Interviewer: The target is a bacterial MoaD/ThiS family protein, with this sequence: MPATIEIRAFMGLSELFRERGWTSPMSLDVPPETTGEELLARLDVTRDQVEVVFVNGKASAPEHAVVRPGDRVALAPPGVPGPYRVLLGFRNMG

The starting minibinder is: SDKEKTKKAVKEAIKELRKERKKSGGKFSSKETAEFKRIARFLLDIAEFLELKKLIKQFRKLLQ

Computed backbone of the complex, before any changes:
């Protein structure tokens, strides 16, 4: 039985969710060990629209993120404020 | 844990944002206002994601 993640949109990305008729947060069925890149593909969004994937509070670039059923996930667009990026660990996302 | 590190960073970032707004006397230029709102939106989003209830309440008061 497929299981879900909880996914939400940060900042202006919430407007994209609204335009597509999605709630934030929403549940999304995913295969086990879905990569961040696969997640973006399933949502039909691009790296131009999503720079950071949070999984259970850990920030990663999409190519480094892995989500599993039961995870709490958030997506953030490009343009997270620069001084706070280092504080929140965005630097290690390459 | 990564969640605790993020929580601490969010708390520190909100303190810095309060300091900046207090320092300006609540008077920002149009450019500063836009940047303040962008930072504030991000901090509120991550605080809600991490379910930091007390911090959310304090931060929303700051934005009023």

Designer: All structures and outcomes here are computed by a structural model, so they are plausible but have not been measured.

Interviewer: The first step puts arginine in place of the binder's Glu51. What happens?

Designer: It is predicted to be harmless. This loop residue trades a salt bridge with the target's Arg72 for a contact between like charges, which suggests the bridge contributes little. The starting design stays.

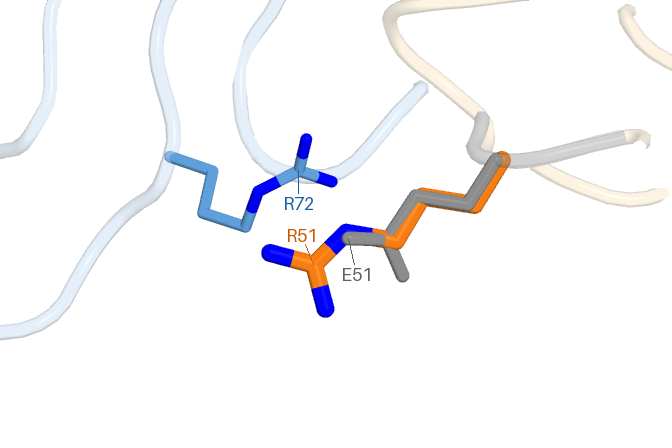
Arginine in place of Glu51 near Arg72, with the old side chain gray, the new one orange and target residues blue. The close-ups each come from a single predicted structure, whose polar contacts are dashed; only those that persist from model to model count as bonds in the text.

Interviewer: And glutamate in place of Phe49, in the binder's second helix?

Designer: The modelled interaction gets far weaker, with no reliable placement of the binder. Phe49 lies against the target's Arg8, Phe10, Phe54 and Arg72 through Ala74. A small charged group probably cannot replace a ring on that partly nonpolar surface.

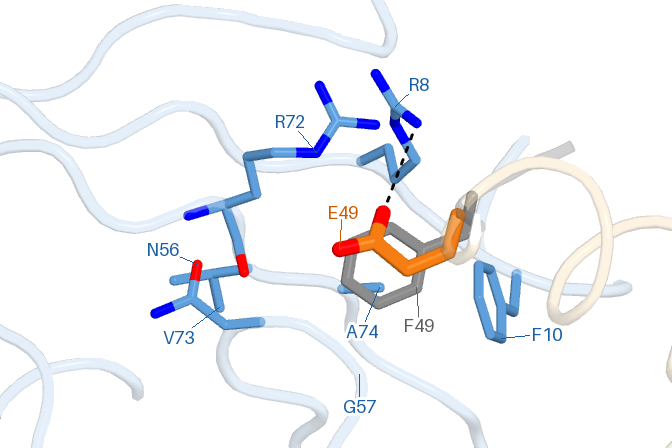
Glutamate in place of Phe49, with the target's Arg8, Phe10 and Arg72.

Interviewer: What about phenylalanine in place of Thr6, in the first helix?

Designer: That is predicted to be harmful. Threonine hydrogen-bonds to the backbone of the target's Gly57. The ring cannot do that, and it only grazes the target's Leu88.

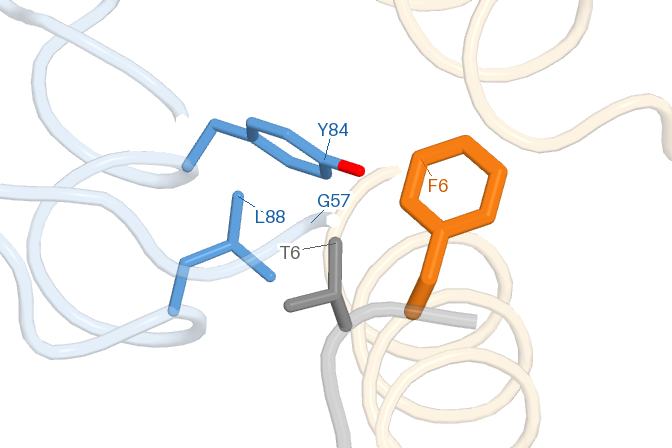
Phenylalanine in place of Thr6, with the target's Gly57, Tyr84 and Leu88.

Interviewer: Tyrosine in place of Phe49?

Designer: The modelled interaction gets stronger. Tyrosine keeps the ring's contacts and adds hydrogen bonds to the target's backbone at Asn56, Gly57 and Arg72. Its hydroxyl seems to suit the polar edge of this patch. This becomes the best design so far.

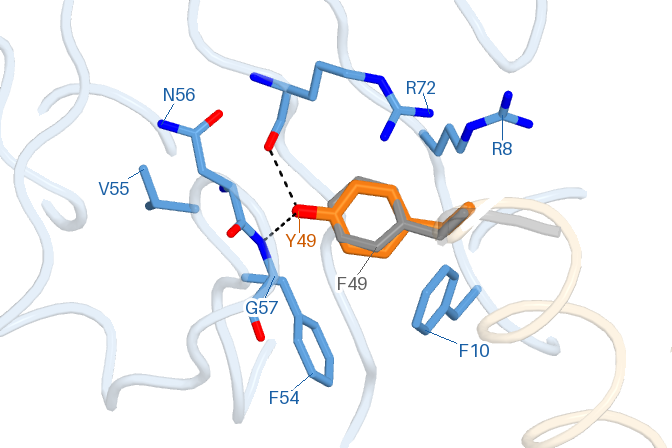
Tyrosine in place of Phe49, with the target's Phe10, Phe54, Asn56, Gly57 and Arg72.

Interviewer: How does tryptophan fare in place of Arg41, in the second helix?

Designer: It is predicted to be tolerated. Like arginine, it rests against the target's Met11. It also reaches Gly12, with no apparent benefit, so Arg41 stays.

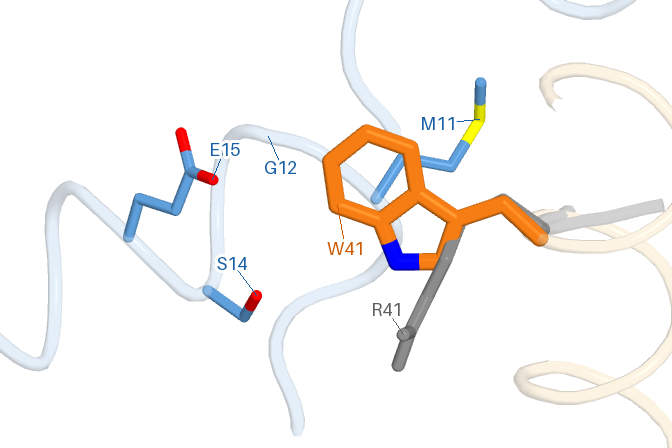
Tryptophan in place of Arg41, with the target's Met11 and Gly12.

Interviewer: And arginine in place of Ala13, in the first helix?

Designer: The prediction is severely damaging, and the binder's position becomes uncertain. Alanine's methyl group sits against the target's Tyr84, where a long charged side chain probably has no room.

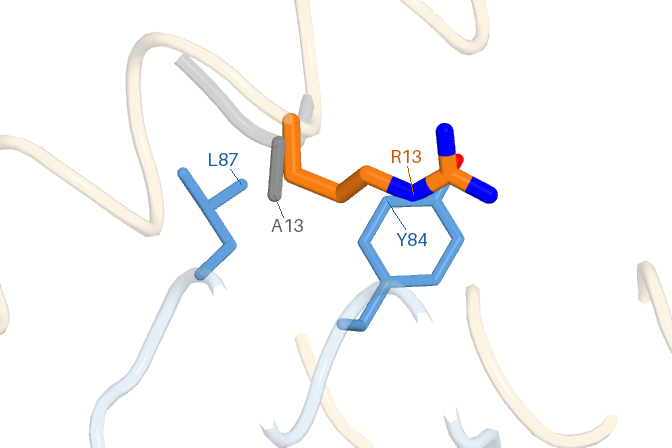
Arginine in place of Ala13, overlaid on the earlier design's pose, with the target's Tyr84 and Leu87.

Interviewer: Valine in place of Arg41?

Designer: The modelled interaction hardly changes, and arginine is kept. Valine also touches the target's Met11, so this position appears indifferent to size and charge.

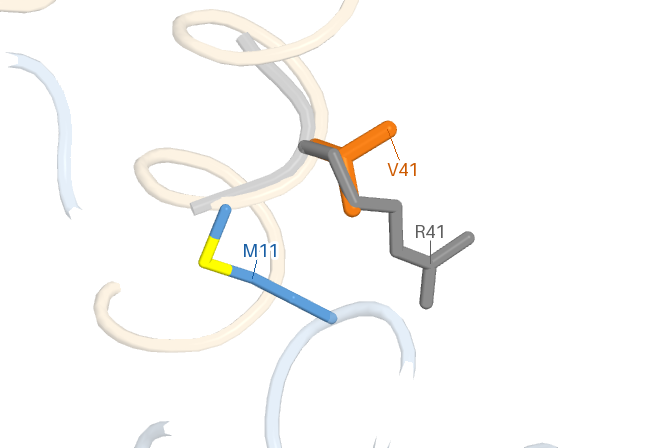
Valine in place of Arg41, with the target's Met11.

Interviewer: What does asparagine do in place of Asp45, in the second helix?

Designer: It is predicted to be helpful, and it joins Tyr49 in the best design so far. Both side chains meet the target's Phe10 and hydrogen-bond to the Met11 backbone, so those contacts don't explain the gain. A neutral amide may be easier to bury beside an aromatic ring. The binder's Lys3 also ends up clear of the like-charged Arg72 on the target.

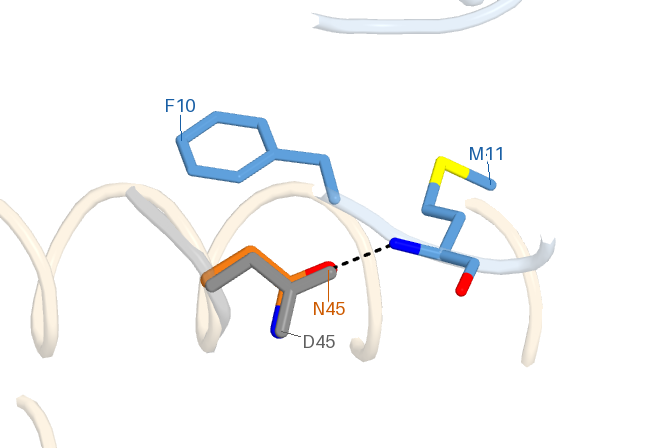
Asparagine in place of Asp45, with the target's Phe10 and Met11.

Interviewer: Tyrosine in place of Leu50, further along that helix?

Designer: The modelled interaction weakens. Leucine only brushes the target's Gly57 and Arg72, whereas tyrosine hydrogen-bonds to the Gly57 backbone. However, the binder's Thr6 loses its own bond there, and Asp2 and Ala9 lose contact with the target's Lys58 and Leu88. The ring may displace the first helix.

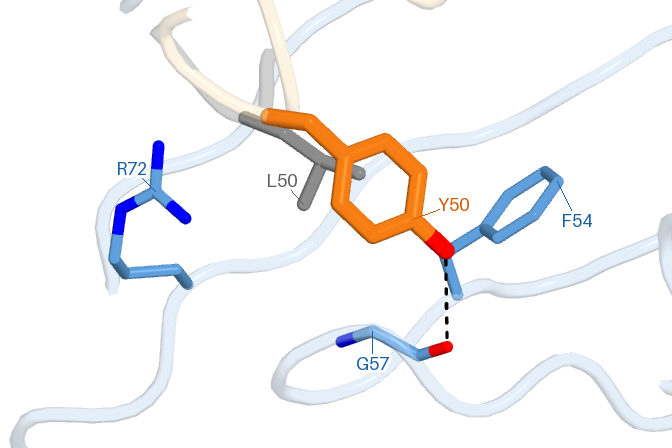
Tyrosine in place of Leu50, with the target's Phe54, Gly57 and Arg72.

Interviewer: And glutamate in place of Leu50?

Designer: That is predicted to be very harmful, leaving no dependable arrangement of the complex. Leucine's marginal contacts don't explain so large a loss. It may support the binder's own fold, a role suited to neither a charge nor a bulky ring.

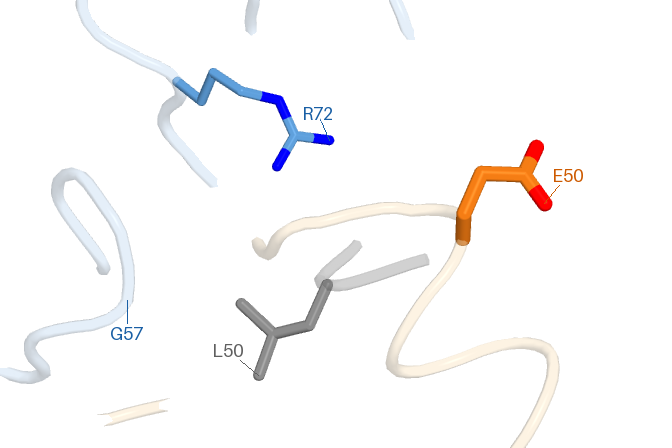
Glutamate in place of Leu50, overlaid on the earlier design's pose, with the target's Gly57 and Arg72.

Interviewer: What about alanine in place of Arg38, in the second helix?

Designer: It is predicted to be damaging. Arginine touches the target's Met11 and hydrogen-bonds to the backbone at Pro78 and Gly79. Alanine scarcely reaches Met11, and new bonds from the binder's Arg41 to the target's Met11 and Ser14 apparently don't compensate.

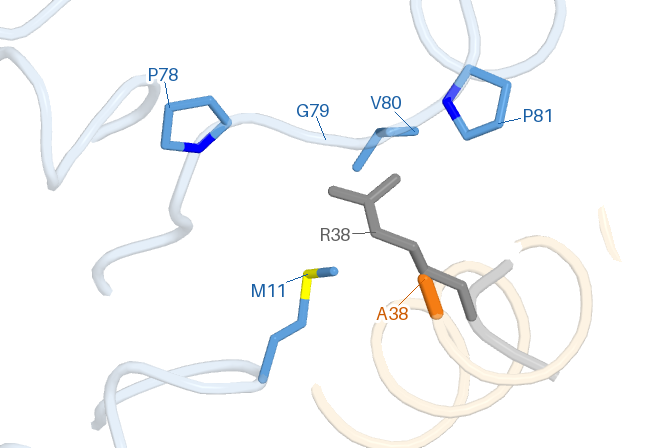
Alanine in place of Arg38, with the target's Met11, Pro78 and Gly79.

Interviewer: Arginine in place of Glu16, in the first helix?

Designer: The modelled interaction gets much stronger. Glutamate touches only the target's Tyr84, while arginine lies along Pro83, Tyr84 and Leu87, probably helped by its longer hydrocarbon stem. The binder's Leu17 and Glu20 also gain hydrogen bonds to Tyr84. Although the binder's Arg38 loses some contact and Glu51 its salt bridge, this becomes the best design so far.

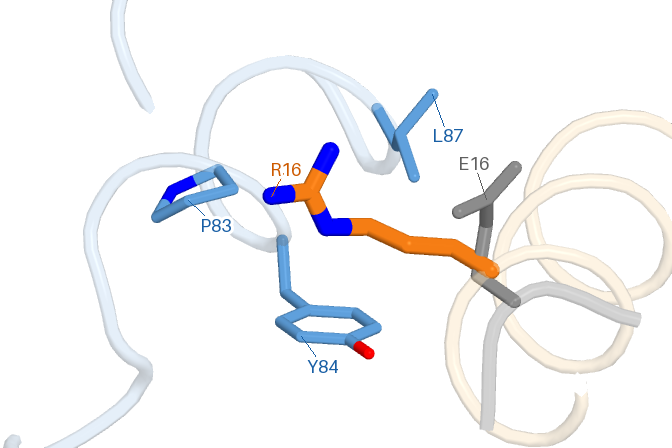
Arginine in place of Glu16, with the target's Pro83, Tyr84 and Leu87.

Interviewer: How about tyrosine in place of Arg38?

Designer: It is predicted to be harmless, and arginine stays. Tyrosine touches the target's Met11 and Gly79, and bonds to the backbone of Pro78 instead of Gly79. Given the alanine result, reaching this loop with a hydrogen bond seems to matter more than charge.

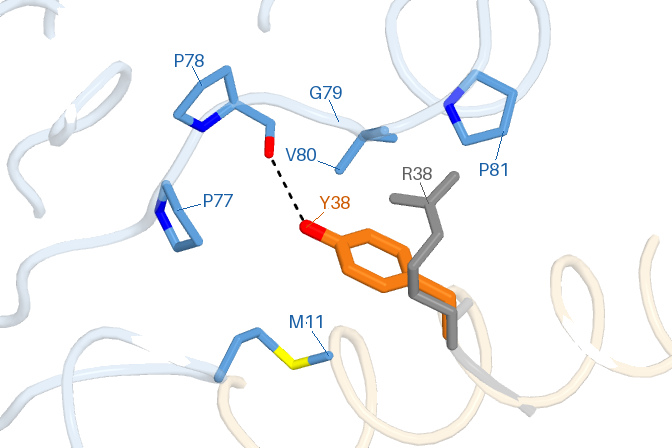
Tyrosine in place of Arg38, with the target's Met11, Pro78 and Gly79.

Interviewer: Alanine in place of its neighbor, Ile39?

Designer: The predicted effect is harmful. Alanine still touches the target's Pro81 and Tyr84, but the binder's Arg16 loses contact with Pro83, and Leu17 loses its bond to Tyr84. Isoleucine's bulk probably supports that cluster.

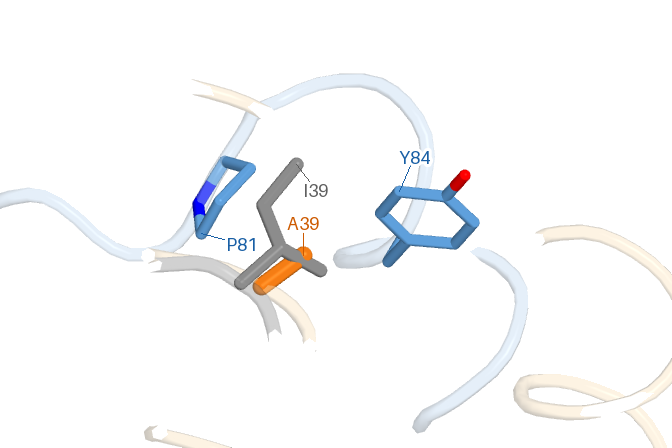
Alanine in place of Ile39, with the target's Pro81 and Tyr84.

Interviewer: And tyrosine in place of Phe42, a turn further on?

Designer: The modelled interaction stays about the same. The ring keeps the target's Met11, Ala76, Val80 and Phe90 but loses Phe10 and Leu88. The hydroxyl finds no hydrogen-bond partner on the target in this nonpolar pocket, and Phe42 remains.

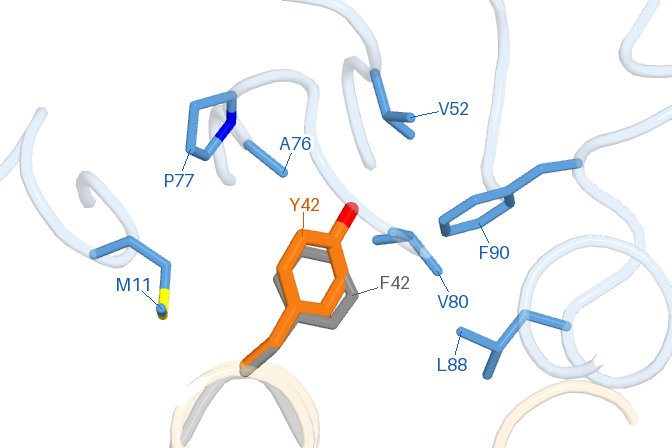
Tyrosine in place of Phe42, with the target's Met11, Ala76, Val80, Leu88 and Phe90.

Interviewer: Glycine in place of Ala13?

Designer: This is predicted to be damaging. Glycine makes little contact with the target's Tyr84, and the binder's Arg16, Leu17 and Glu20 each lose an interaction with that residue. Glycine may also loosen the helix. Alanine stays, apparently filling a space too tight for arginine.

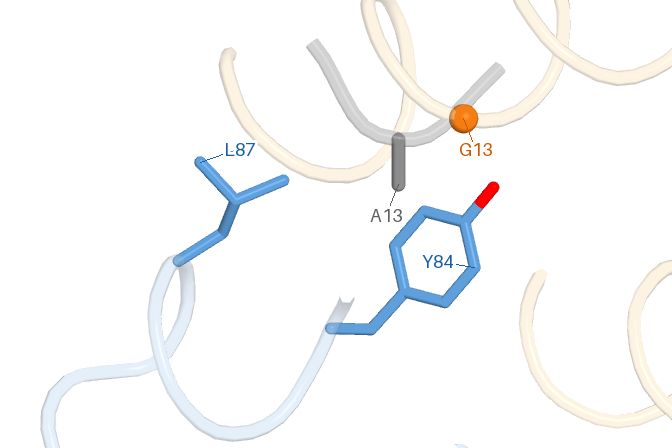
Glycine in place of Ala13, with the target's Tyr84 and Leu87.

Interviewer: Which design comes out best overall?

Designer: The one carrying Arg16, Asn45 and Tyr49, whose confidently modelled interaction is far stronger than the starting design's. Its sequence is: SDKEKTKKAVKEAIKRLRKERKKSGGKFSSKETAEFKRIARFLLNIAEYLELKKLIKQFRKLLQ

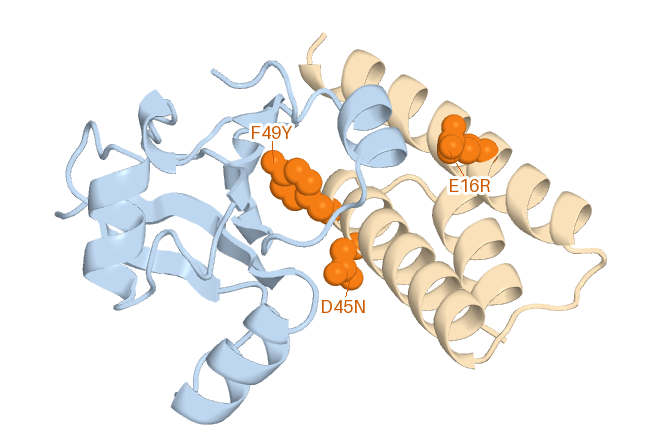
The whole final complex, with the target pale blue, the binder pale orange and the side chains that differ from the start as orange spheres.

Interviewer: What does this target want from a binder?

Designer: The predictions favor an aromatic ring at binder position 49, over the target's Phe10 and Phe54, preferably tyrosine for its backbone hydrogen bonds. They also favor a neutral amide at 45, beside the target's Phe10 and Met11, and either phenylalanine or tyrosine fits the pocket at 42.

Around the target's Tyr84, the preferred binder residues are a small alanine at 13, a long arginine at 16 and a bulky isoleucine at 39. Threonine at 6 and arginine or tyrosine at 38 supply hydrogen bonds to the target's loops, while positions 41 and 51 look permissive.

The predictions argue against glutamate at 49 or 50, a large ring at 6 or 50, arginine or glycine at 13, and trimming 38 or 39 to alanine.